A nanobody against the KH domain of KhpB

A methionine on the first helix of the target offered a greasy foothold in an otherwise largely polar, acidic site next to a β-strand. The target was the KH domain of the RNA-binding protein KhpB from Streptococcus pneumoniae. All the complexes were modelled, so every binding outcome is a prediction rather than a measurement.

Target: EQVATEVMAYVQTIIDDMDVEATLSNDYNRRSINLQIDTNEPGRIIGYHGKVLKALQLLAQNYLYNRYSRTFYVTINV

Starting nanobody: QVQLVESGGGLVQAGGSLRLSCGASGTSFKVILMGWYRQASGKQRELVASIIYSGYTKYADSVKGRFTISRDNAKNTVYLQMNSLKPEDTAVYYCKATFPERGRTYHYWGQGTQVTVSS

Numbering is sequential along each chain, without an antibody scheme. Initially, the nanobody's CDR1 and CDR2 lay against the helix, its K96 and K58 paired with target D16 and D17, and CDR3 ran along the strand. Each mutant was made from the running best and compared with it.

Mutant 1. P to Y at position 100, in CDR3, ranked higher and became the running best. Proline had only grazed target M8, whereas tyrosine lay against it and hydrogen-bonded to target N26. Covering the methionine while reaching a polar partner probably outweighed the loss of other CDR3 bonds to target Q12, N26 and D38.

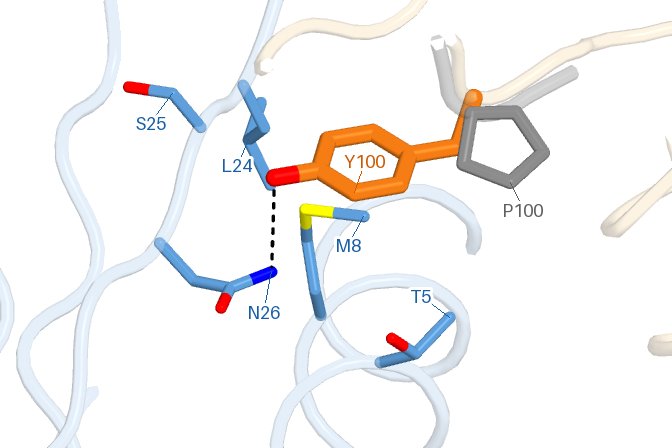
P to Y at position 100 near target M8 and N26, with the old side chain gray, the new one orange and target residues blue. Throughout, dashed lines are the polar contacts of just the one model drawn; some don't hold up in repeat predictions, and the text doesn't count them.

Mutant 2. Y to F at position 56 in CDR2, with T to F at position 105 in CDR3, was expected to reduce affinity and was dropped. F56 kept target Y10 but lost Y63. F105 traded threonine's side-chain hydrogen bonds for contact across target M8, A9 and Q12, while binder Y53 lost its hold on target Q2 and T5. The ring at 105 may have been too bulky, though neither mutation was tested alone.

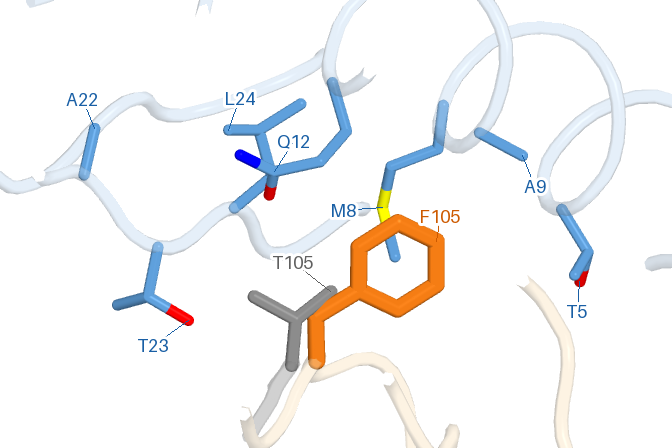
T to F at position 105, with target M8, A9, Q12 and L24.

Mutant 3. L to Q at position 33, in CDR1, ranked lower. Leucine had rested on target Q12 and T13; glutamine kept T13 and hydrogen-bonded to D16, but left Q12. Nonpolar cover of this stretch of helix seemed worth more than the new bond, and leucine stayed.

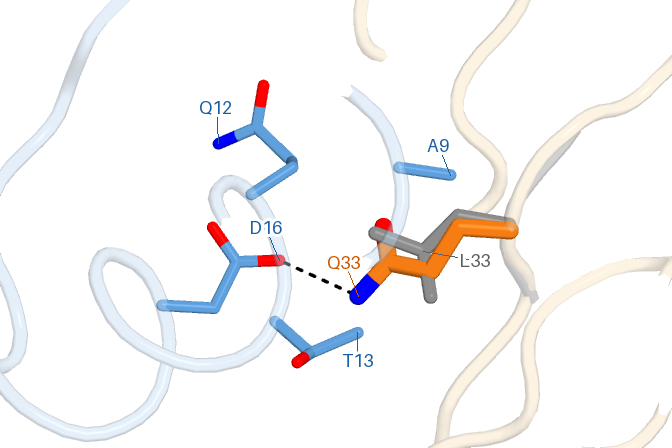
L to Q at position 33, with target Q12, T13 and D16.

Mutant 4. G to R at position 103, in CDR3, lowered the ranking and was not kept. Glycine had skimmed the target strand, whereas arginine made a backbone hydrogen bond with N26, leaned on N26 and Y28, and formed a salt bridge with D27. These favorable-looking contacts did not explain the result.

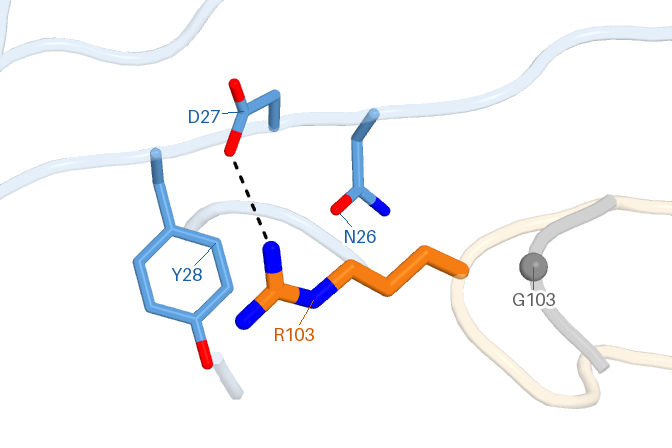
G to R at position 103, with target N26, D27 and Y28.

Mutant 5. I to F at position 52, G to Y at position 103 and R to L at position 104 together ranked far lower and were discarded. Binder I52 had sat on target A9, with G103 and R104 loosely beside the strand. The mutant could not be placed reliably on the target, so no new contacts could be read and no single mutation blamed.

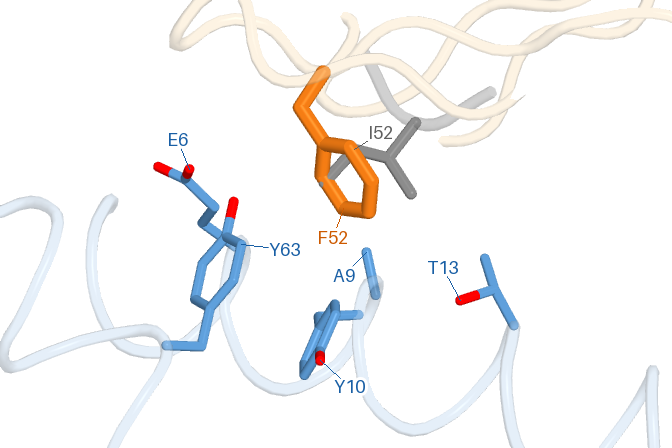
I to F at position 52, with target A9, Y10 and T13.

Mutant 6. S to T at position 54, G to R at position 103 and T to L at position 105 were expected to enhance affinity, and all were carried forward. T54 still touched target E6, without serine's hydrogen bond. R103 again engaged target N26, D27 and Y28. L105 gave up threonine's side-chain bonds but fitted against target M8, Q12 and L24, its backbone bonding to T23 and L24. Because R103 alone had ranked lower, the gain apparently needed one or both companions, plausibly the leucine with its nonpolar fit between helix and strand.

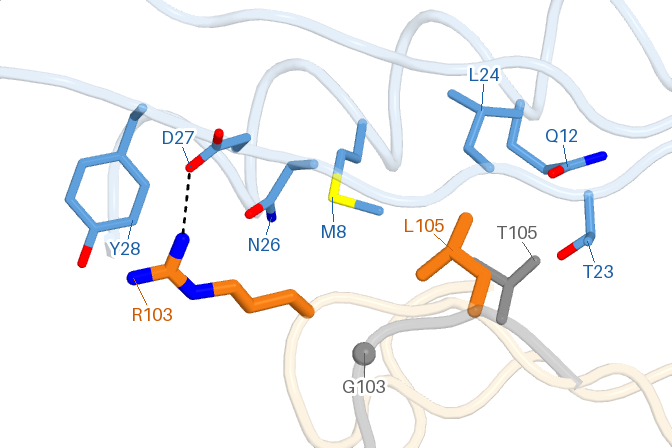
T to L at position 105 and G to R at position 103, with target M8, Q12, L24, N26 and D27.

Mutant 7. K to Y at position 58 and K to H at position 96 were expected to reduce affinity sharply. Y58 replaced the salt bridge to target D17 with a hydrogen bond, and H96 hardly reached target D16, its former salt-bridge partner. Leaving these adjacent carboxylates without positive partners was the likely cost, and both lysines stayed.

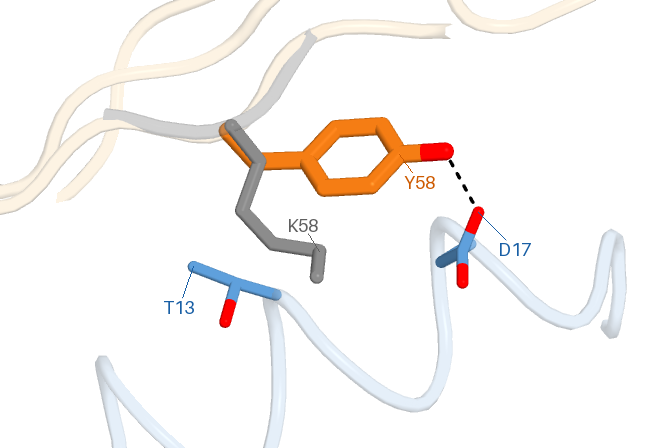
K to Y at position 58, with target T13 and D17.

Mutant 8. L to S at position 33, Y to G at position 53 and Y to H at position 56 ranked far below the running best. The original residues had covered target Q12 and T13, T5 and E6, and Y10, respectively. None of the replacements held a lasting contact, and neighboring contacts loosened too. The discarded set had probably stripped too much surface from the helix.

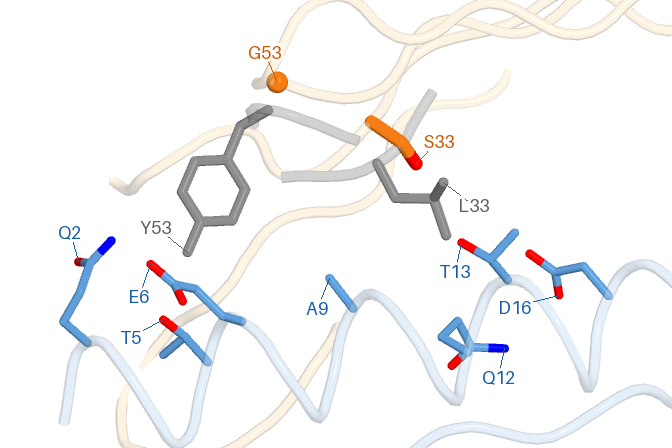
L to S at position 33 and Y to G at position 53, with target T5, E6, Q12 and T13.

Mutant 9. L to I at position 33, Y to F at position 100 and L to I at position 105 brought a large fall in rank and were set aside. I33 preserved leucine's contacts. F100 kept target M8 but lost T5 and, lacking a hydroxyl, the hydrogen bonds to E1 and N26. I105 kept its side-chain contacts but lost the backbone bond to target T23. The missing hydroxyl or the branching of isoleucine close to the backbone could each have mattered.

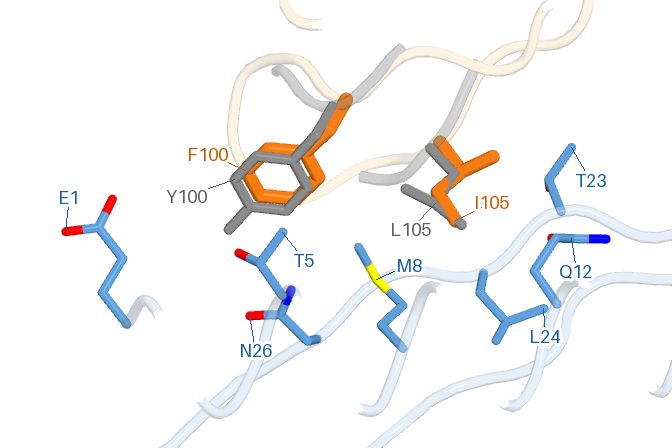
L to I at position 105 and Y to F at position 100, with target E1, M8, T23 and N26.

Mutant 10. K to R at position 58, in CDR2, was expected to enhance affinity and gave the new running best. Like lysine, arginine lay against target T13 and D17 and formed a salt bridge with D17. The partners were unchanged, but the flat guanidinium group may have met the carboxylate with better geometry.

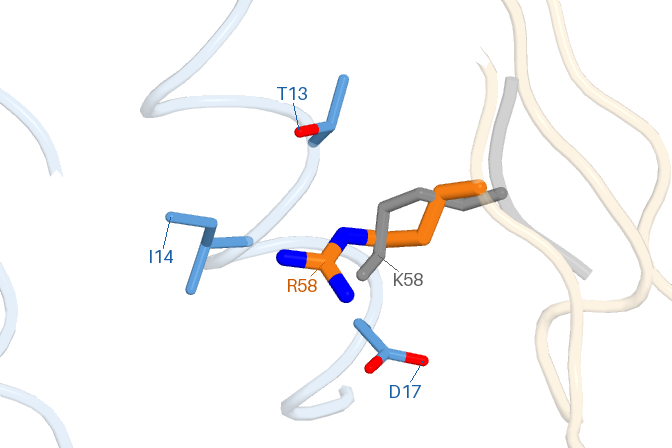
K to R at position 58, with target T13 and D17.

Mutant 11. L to S at position 33 with L to Y at position 105 ranked far lower, and modelling gave no trustworthy binding arrangement. The leucines had flanked target Q12, one also touching T13 and the other M8 and L24. Shrinking one and enlarging the other may have spoiled that fit, and both were retained.

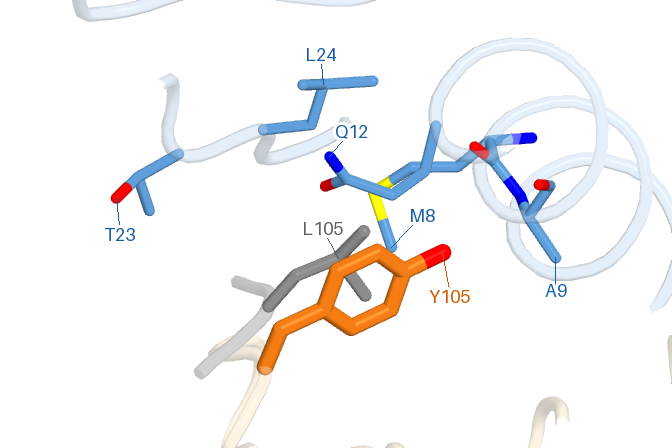
L to Y at position 105, with target M8, Q12 and L24.

Mutant 12. E to R at position 101, in CDR3, left the ranking essentially unchanged and was not adopted. Neither side chain had a persistent target contact, which may be why reversing the charge mattered so little.

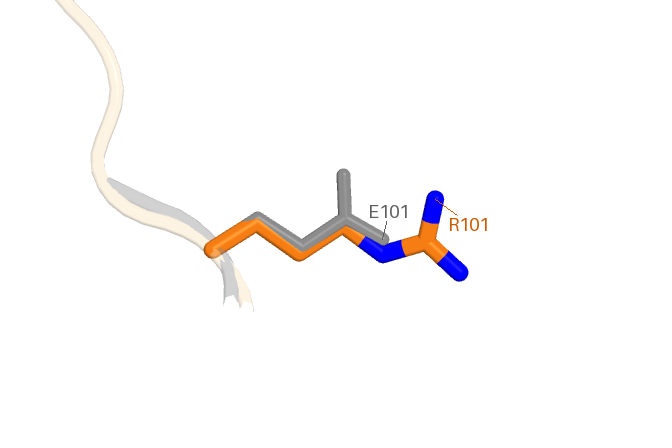
E to R at position 101, with no target residue close enough to be drawn.

Mutant 13. Y to N at position 53 and T to D at position 54, both in CDR2, were expected to reduce affinity and were dropped. N53 lost tyrosine's contacts with target T5 and E6, including a hydrogen bond to the E6 backbone. D54 left target E6 for a hydrogen bond with Y63 and a salt bridge with R67. These new bonds apparently did not repay the lost grip on the first helix.

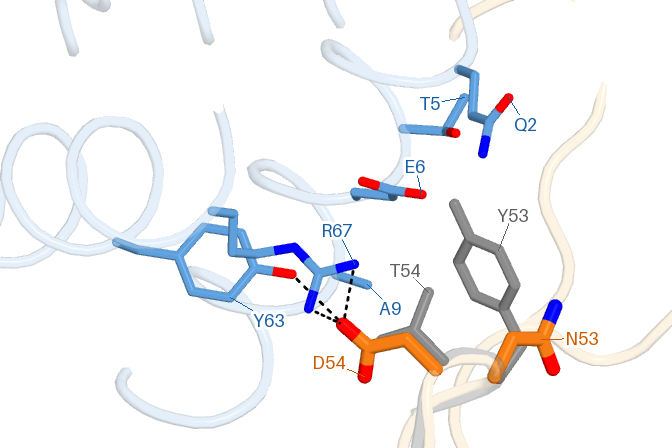
T to D at position 54 and Y to N at position 53, with target T5, E6, Y63 and R67.

Mutant 14. K to R at position 96, at the base of CDR3, ranked about level with the running best, so lysine remained. Both formed the salt bridge with target D16, suggesting that either positive side chain would serve.

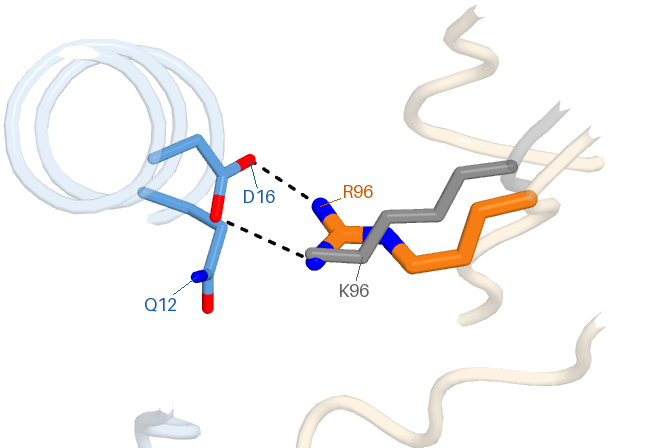
K to R at position 96, with target Q12 and D16.

Mutant 15. S to T at position 50, I to N at position 52 and Y to W at position 53 ranked much lower and were rejected. Position 50 still only brushed target T13. N52 lost isoleucine's contact with target A9, while W53 shifted from T5 toward A9 and lost the hydrogen bond to the E6 backbone. A polar residue may have suited the alanine's methyl group poorly, but the effects were not separated.

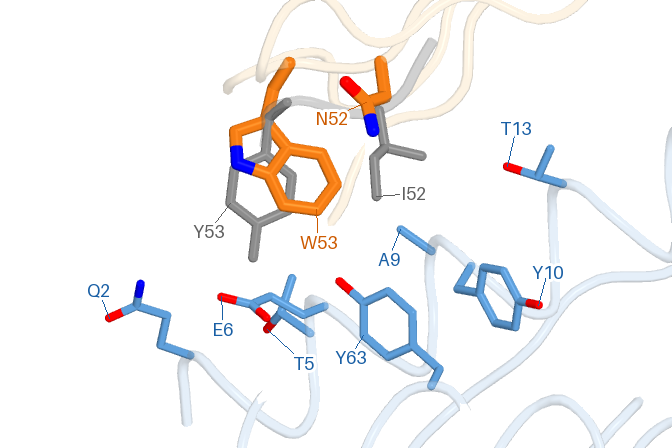
Y to W at position 53 and I to N at position 52, with target T5, E6 and A9.

Mutant 16. F to L at position 99 with E to R at position 101 ranked higher, and both were kept. Neither CDR3 position held the target before or after. Elsewhere, binder T54 gained a hydrogen bond to target E6 and binder I32 lost contact with T5. Since R101 alone had been neutral, L99 or the pairing seemed responsible, perhaps through loop shape; direct contacts did not explain it.

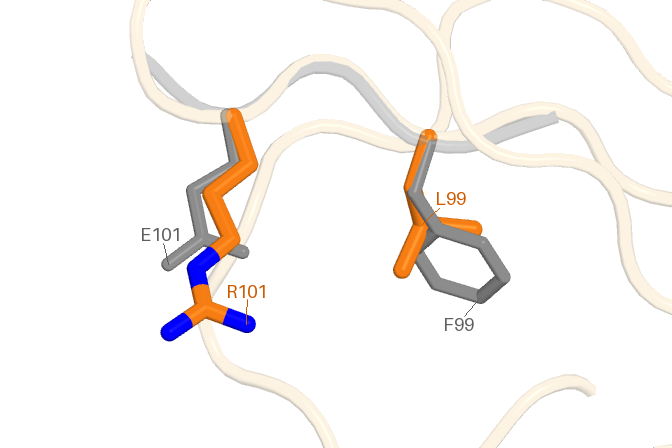
F to L at position 99 and E to R at position 101, with no target residue close enough to be drawn.

Mutant 16 was the best design overall, ranking far above the start with a confidently predicted interface. It carried the new residues T54, R58, L99, Y100, R101, R103 and L105.

Final nanobody: QVQLVESGGGLVQAGGSLRLSCGASGTSFKVILMGWYRQASGKQRELVASIIYTGYTRYADSVKGRFTISRDNAKNTVYLQMNSLKPEDTAVYYCKATLYRRRRLYHYWGQGTQVTVSS

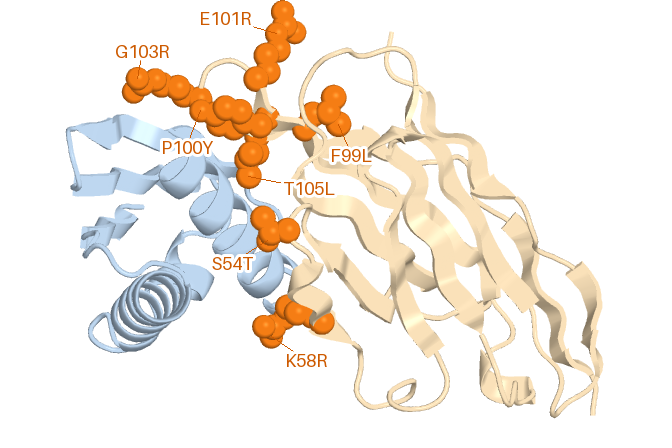
The final complex, with the target pale blue, the binder pale orange and side chains that differ from the start as orange spheres.

The predictions favored a binder that covered the first helix and paired its CDR3 backbone with the strand at target L24 and N26. Around target M8, they preferred tyrosine at binder position 100, able to bond to target E1 and N26, and leucine at 105. Along the helix, they favored binder L33 over target Q12 and T13, I52 over A9, Y53 over T5 and E6, and Y56 against Y10. Target D16 and D17 called for positive partners: lysine or arginine at 96, and preferably arginine at 58. Binder R103 and R104 met target D27 and D38, although R103 ranked higher only alongside T54 and L105. The changes to avoid, mostly seen in combinations, were small or polar replacements for the helix-covering residues, aromatic rings at 105, and loss of the positive charges facing D16 and D17.